Variants of a minibinder against a thioesterase

The target was a thioesterase from unclassified Elusimicrobiota.

Target sequence: MAVSKVFEYEQKVKPEEIDGLGHVNNQVYLEWFMQAATAHSEAVGWDIQKLLAMGEGWVVRRHEIDYLLPVLPGETIKMRTWIETAEKASSERQYEIYRLSDGRKACCGKSVWVWINYKTGRPARIPEPVLQAFTAWEPSGETGPKPSRP

Starting binder sequence: SAAEAAAARHAIDFELDGGTPVRLTPDGPPLSETRQRYRSETPFYTVVAIAEFDPARGRYAITRLRIEYPDLDDPESAAFNLREQQRLYERQ

Computed backbone of the complex, before any changes:
Amino acid sequence: MAVSKVFEYEQKVKPEEIDGLGHVNNQVYLEWFMQAATAHSEAVGWDIQKLLAMGEGWVVRRHEIDYLLPVLPGETIKMRTWIETAEKASSERQYEIYRLSDGRKACCGKSVWVWINYKTGRPARIPEPVLQAFTAWEPSGETGPKPSRP
Amino acid sequence: SAAEAAAARHAIDFELDGGTPVRLTPDGPPLSETRQRYRSETPFYTVVAIAEFDPARGRYAITRLRIEYPDLDDPESAAFNLREQQRLYERQ
């Protein structure tokens, strides 16, 4: 069973995200993954400022991405992300991206995140309050918040 | 064709974080006539890709990507990982 419920939101593709071939650049999907993870953590009450004050937080160990269909100029995507597993210092986050125009999945992937002490860079156990924030969080009736940074 | 796919198995540039390209080269034998695994390595991470030959463009296009930072117990690797993540985050 998944550790968290699904965090989701819609986002319009920006012109600068389109490469010279007329599709969303492959690296942009990584940026979207990072944005989604950040927004989810913020929604559960563990934003970047709180993590910095604590001196601990997440770093990615691995990304895996499947590029299934291109995303085109002017499209709106639906991002879906959730924490599938968490144990000790590690968690696995899953992602799905759909094109709203036809409802088809354009991309999916996962990341392994590791909780670390920011000063030392070494893994540390995920604090129970952090884990509980994700397990207890319920989606609102609204579209999820966009990442706060442009 | 199979001949076009074979001739097109050159290095692929993958741009990580809009900065320095990561050069991917064929890694092992083809997975099929039109599918090839690619790999690069850096001091701090490994990129592995599966790419499919795109006959319209005459080149391989990445369909699956894995980026792995294998040693978080090493301070230099952890510091690099944090910096790369911050770079990706800041592009937003």

Every complex described here was modelled, and every outcome is a prediction from those models rather than a measurement.

Trial 1 made the mutation L82I in the binder's second helix, and predicted affinity was essentially unchanged. Leu82 had rested against the target's Val59, Ile116 and Tyr118, and isoleucine kept the latter two contacts. This hydrophobic patch apparently accepted either branching pattern. The starting design remained the running best.

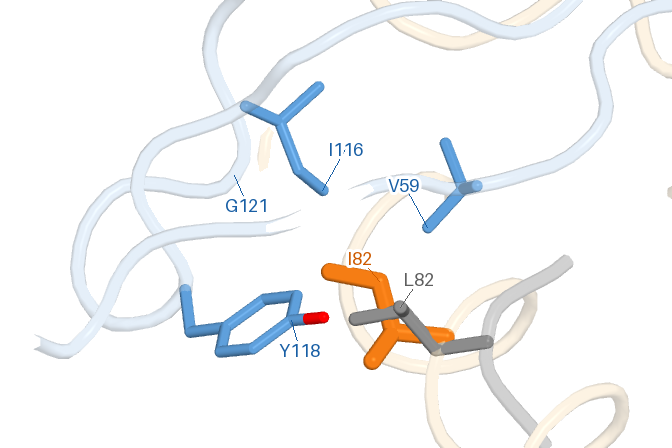
L82I beside target Val59, Ile116 and Tyr118, with the old side chain gray, the new one orange and target residues blue. Each close-up shows one of several predicted models, with close polar atoms joined by dashes; some don't hold up in repeat predictions, and the text doesn't count them.

Trial 2 placed Y89E farther along that helix and ranked about level with the start. The binder's Tyr89 had lain against target Thr38, whereas glutamate met target Leu52, and binder Leu82 gained contact with target Gly121. The exchange seemed an even one, and the mutation was not kept.

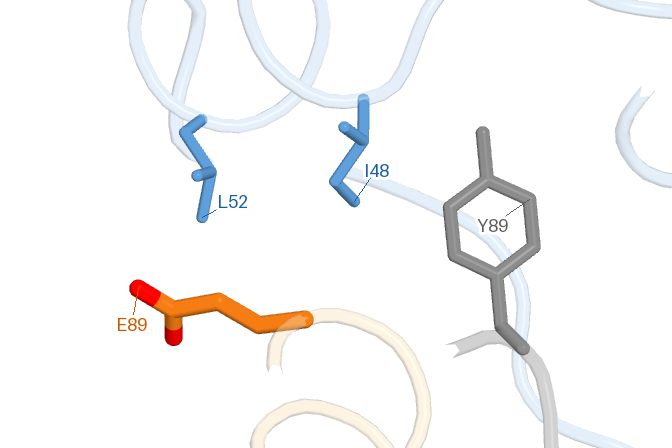
Y89E near target Ile48 and Leu52, with the old binder laid onto the new pose.

In trial 3, Q85M in the same helix left predicted binding much as it was. Gln85 had hydrogen-bonded to the backbone of target Val60. Methionine lost that bond but fitted against target Met34, Val59 and Trp113, so nonpolar packing may have made up the difference. Glutamine stayed.

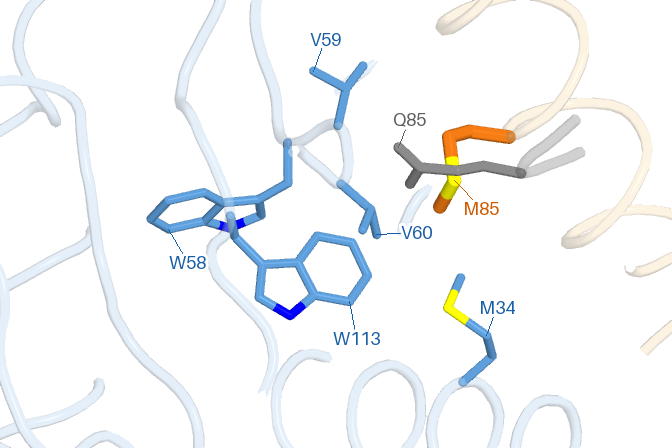
Q85M among target Met34, Trp58, Val59, Val60 and Trp113.

Trial 4 introduced R57I in a binder loop, with no appreciable effect on rank. Arginine had only grazed target Leu21 and His23, and isoleucine only grazed Leu21, so there seemed little to lose or gain. The start was retained.

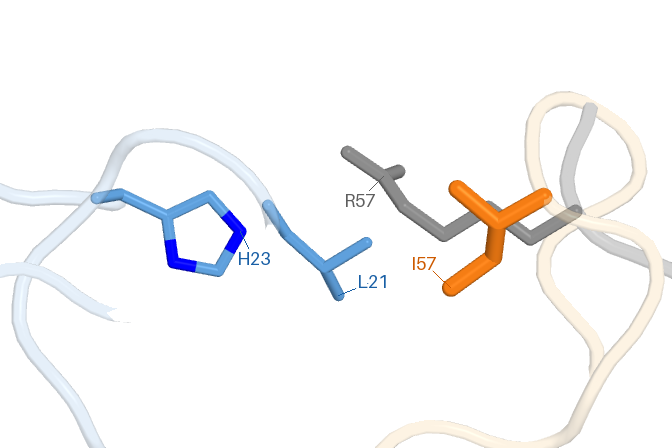
R57I next to target Leu21 and His23.

Trial 5 combined R64P, L65Y, R66E and Q92R, and predicted affinity fell sharply. The first three lay in the binder's fifth strand, which paired with a target strand. Binder Arg64 had formed salt bridges with target Glu64 and Asp66, and binder Leu65 had bonded backbone to backbone with target Ile65. The variant could not be placed reliably on the target and was discarded. Proline removes the charge and tends to distort strands, making it a plausible cause, but it was not tested alone.

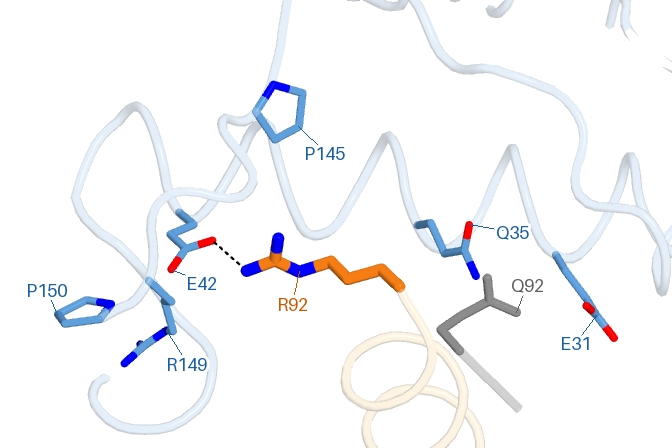
Q92R at the binder's end, with target residues including Glu31, Gln35, Glu42 and Arg149.

Trial 6, R91H in the second helix, ranked alongside the start. Arg91's salt bridge to target Glu31 disappeared, and histidine found no lasting partner. The bridge therefore seemed to contribute little, as is common when water competes for the charges. Histidine was not adopted.

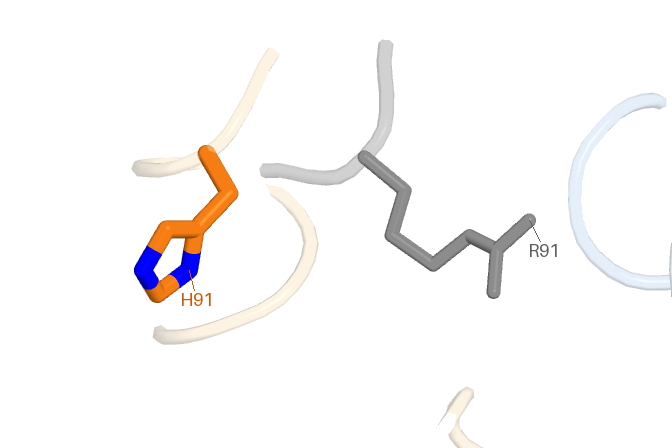
R91H, with the old binder laid onto the new pose and no target residue near enough to draw.

With A78S, also in the second helix, trial 7 hardly moved predicted affinity. Ala78 had sat against target Gly121, and serine made only a glancing contact there. Loosening this small contact appeared to cost little, and the start remained the running best.

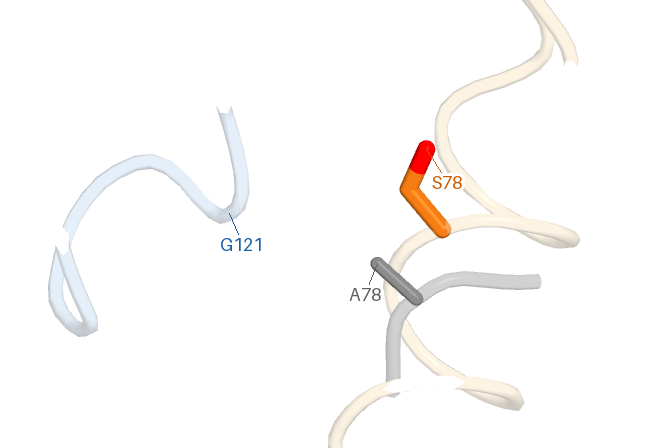
A78S opposite target Gly121.

Trial 8 brought together F14V, L16N, R66Y and Y89D. Predicted binding was far weaker, and the set was dropped. In the binder, Phe14 had contacted target Asn26, Arg66 target Arg62 and Glu64, and Tyr89 target Thr38, while Leu16 had scarcely reached the target. No dependable arrangement emerged for the variant. Removing hydrophobic bulk from both the first strand and the second helix may have disturbed the binder's fold as well as its interface.

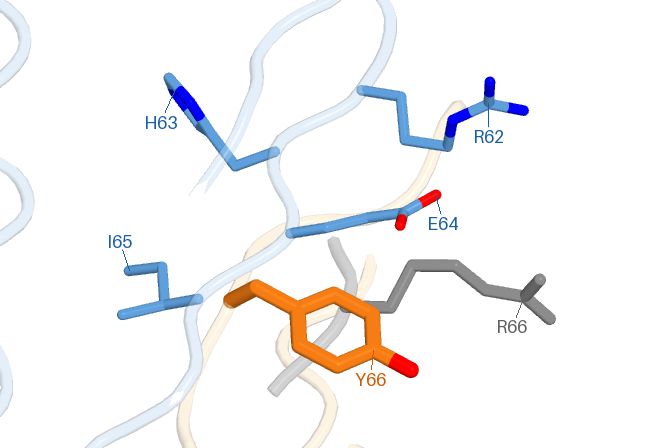
R66Y by target Arg62, His63, Glu64 and Ile65, with the variant laid onto the earlier design's pose.

Trial 9 tested L16F, R66G, L88F and Y89H, which together ranked about the same as the start. The new Phe16 reached target Leu30, Phe88 extended leucine's contact with target Met34 to Glu31 and Gln35, and His89 met target Thr38 and Ile48. Glycine, however, gave up arginine's packing against target Arg62 and Glu64. Gains and losses may have cancelled, and none of the mutations was carried forward.

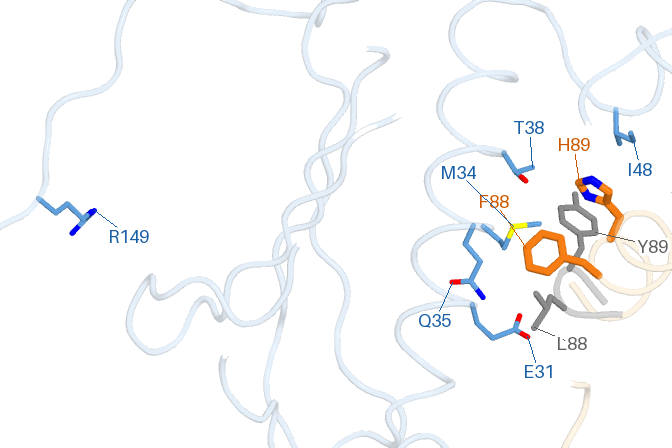
Y89H and L88F with target Glu31, Met34, Gln35, Thr38 and Ile48.

In trial 10, D17L, Y69F, L72Q and N81W were expected neither to help nor to hurt as a group. Binder Phe69 preserved tyrosine's packing and its backbone pairing with target Arg61. Binder Trp81 lost asparagine's hydrogen bond to the backbone of target Val60, but Gln72 in a binder loop supplied one, perhaps compensating. Binder position 17 lost its backbone bond to target Gln27. The running best did not change.

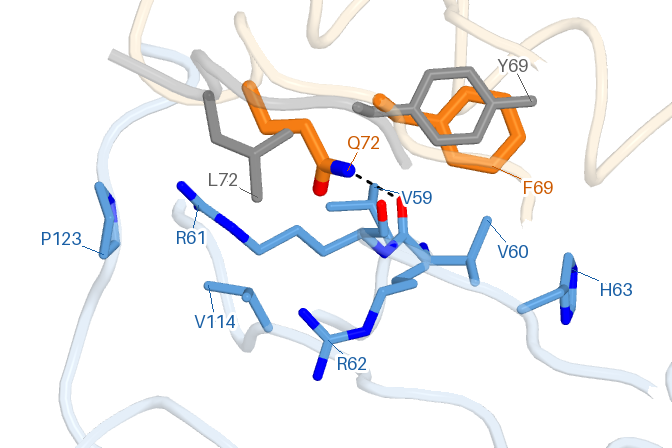
L72Q and Y69F with target residues including Val59, Val60, Arg61 and Val114.

Trial 11 made A78T, L82I, R91S and Q92K, and predicted affinity rose. Binder Thr78 added a hydrogen bond to the backbone of target Gly121, and binder Ile82 leaned on target Tyr118, while the new serine and lysine had no stable partners. Elsewhere, binder Asp17 and Arg57 gained hydrogen bonds to target His63 and His23, respectively. These bonds may have outweighed the lost salt bridge to target Glu31, although no single mutation could be credited. This variant became the running best.

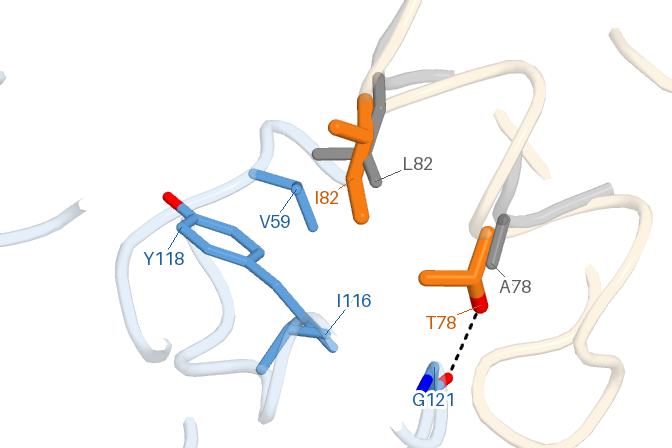
L82I and A78T beside target Val59, Ile116, Tyr118 and Gly121.

Trial 12 added R66N, I67Y, I82F and Y89Q to that design and ranked far lower. Binder Tyr67 kept the backbone pairing with target His63, and binder Phe82 still met target Tyr118. However, binder Asn66 only brushed the target strand, and Gln89 lost tyrosine's hydrogen bond to target Thr38. The binder's unmutated Arg57, Arg59 and Asn81 also lost contacts, suggesting that the fit had shifted broadly. The set was rejected.

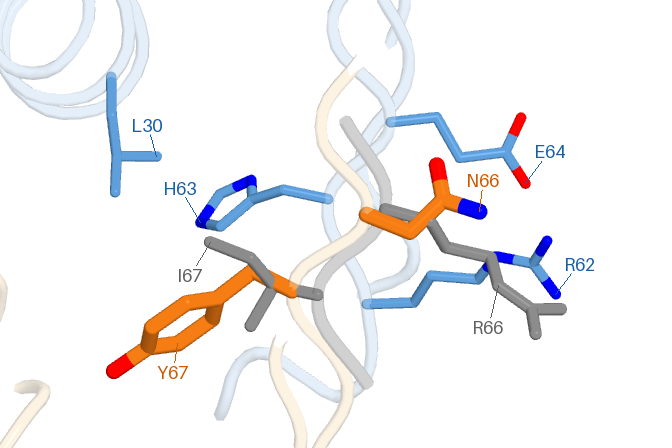
I67Y and R66N facing target Leu30, Arg62, His63 and Glu64.

Trial 13 made D17P in the loop after the binder's first strand, and predicted binding became stronger. Aspartate had contacted target Leu30 and hydrogen-bonded to target His63, while proline only skimmed that surface. Binder Gln85 gained a bond to the backbone of target Trp58, but the local contacts did not explain the result. Proline restricts the backbone and may have steadied a favorable loop shape. It was carried into the running best.

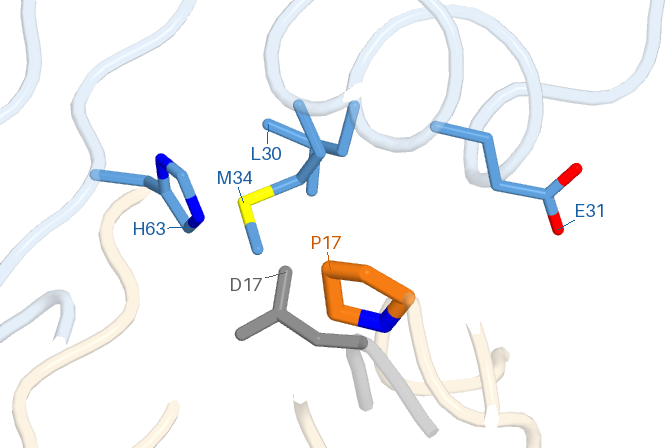
D17P near target Leu30, Glu31, Met34 and His63.

Trial 14 applied P70G, T78A, L88F and K92Q, and the variant ranked higher, becoming the running best. Binder Gln92 hydrogen-bonded to target Gln35, where lysine had hardly engaged the target. Binder Phe88 presented a broader surface than leucine to target Glu31 and Met34, and Ala78 kept threonine's contact with target Gly121. Binder position 70 lost its backbone bond to target Arg61, and Tyr89 its bond to target Thr38. A closer fit near the binder's end may have outweighed these losses, but the mutations' effects could not be separated.

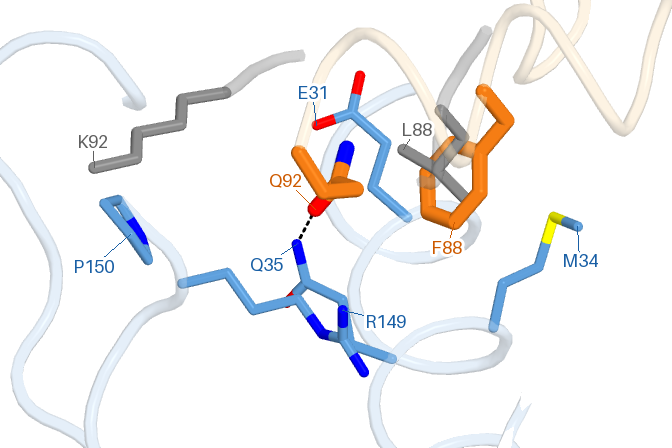
L88F and K92Q with target Glu31, Met34, Gln35, Arg149 and Pro150.

Trial 15 tried A78Q, and predicted affinity held steady. Glutamine replaced alanine's packing against target Gly121 with a hydrogen bond to its backbone. Meanwhile, binder Leu72 lost contact with target Val59, and binder Asp73 lost a salt bridge to target Arg122, possibly offsetting the new bond. Alanine was retained.

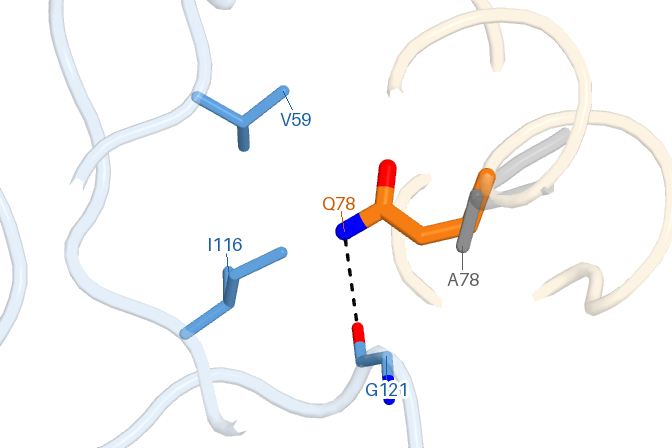
A78Q alongside target Val59, Ile116 and Gly121.

Trial 16 combined F14T, R57L, Q85I and Q92W and ranked roughly even with the running best. Binder Trp92 spread across target residues including Gln35, Thr38 and Ile48 and bonded to Glu42, while binder Thr14 bonded to target Gln27. In exchange, the nonpolar Leu57 and Ile85 gave up the binder's hydrogen bonds to target Leu21, His23, Trp58 and Val60. The wider contact at the chain's end may only have repaid those losses. The mutations were set aside.

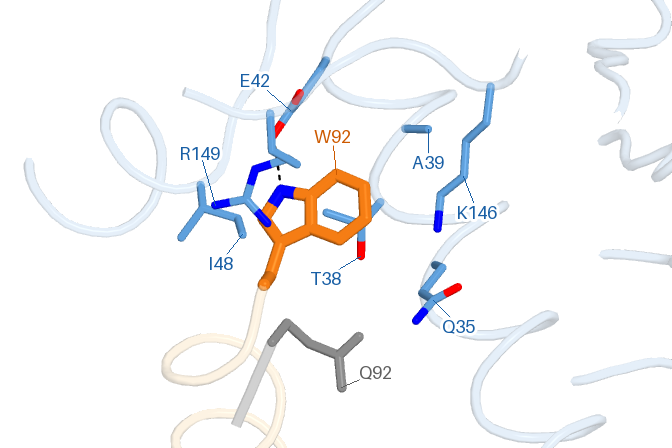
Q92W among target residues including Gln35, Thr38, Glu42, Ile48 and Arg149.

Trial 17 introduced E15Q, L16V, I62T and I67N, a combination expected to hurt binding severely. Binder Glu15 had touched target Gln27, and binder Ile62 and Ile67 had lain against target Tyr67 and His63, respectively. The variant had no trustworthy placement, so its contacts could not be read. Putting polar residues in place of both isoleucines may have destabilized the pairing strand, though the first-strand mutations could have contributed. It was not kept.

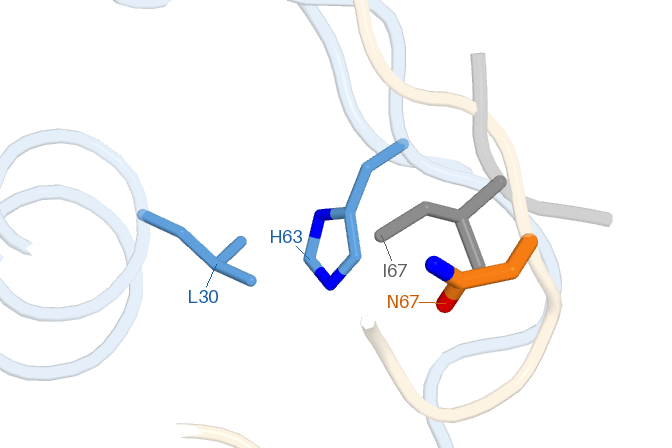
I67N next to target Leu30 and His63.

The best design overall came from trial 14 and ranked far higher than the start. It carried D17P, P70G, L82I, L88F and R91S, with positions 78 and 92 back at their original residues.

Final binder sequence: SAAEAAAARHAIDFELPGGTPVRLTPDGPPLSETRQRYRSETPFYTVVAIAEFDPARGRYAITRLRIEYGDLDDPESAAFNIREQQRFYESQ

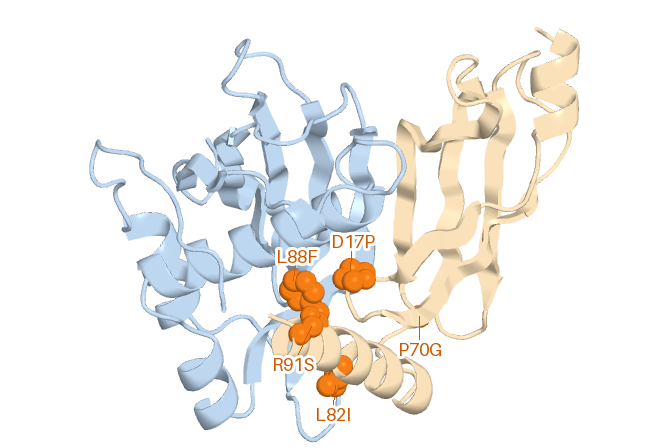
The whole final complex, with the target pale blue, the binder pale orange and side chains that differ from the start as orange spheres.

The predictions favored a binder that paired edge to edge with the target's strand, with binder Thr63, Leu65, Ile67 and Tyr69 making backbone hydrogen bonds to target Tyr67, Ile65, His63 and Arg61, respectively. Hydrophobic side chains at binder positions 62, 65, 67 and 69 accompanied this pairing. So did complementary charges: binder Arg64 faced target Asp66, binder Glu68 faced target Arg61 and Arg62, and binder Asp73 faced target Arg122.

Along the binder's second helix and the loop before it, the favored design set aliphatic residues at 72 and 82 against the target's hydrophobic patch around Val59, Val114 and Ile116. It used amides at 81 and 85 to bond to target backbone and an aromatic ring at 88 against target Met34. In other binder loops, Arg57 and Gln92 supplied hydrogen bonds, and proline at 17 was the only substitution that raised predicted affinity when tested alone. Binder positions 57, 78, 82, 85, 89 and 91 tolerated the single mutations tried. The predictions argued most strongly against combinations that altered the pairing strand, since every large fall involved position 66 or 67 along with other changes, although one set containing glycine at 66 was tolerated.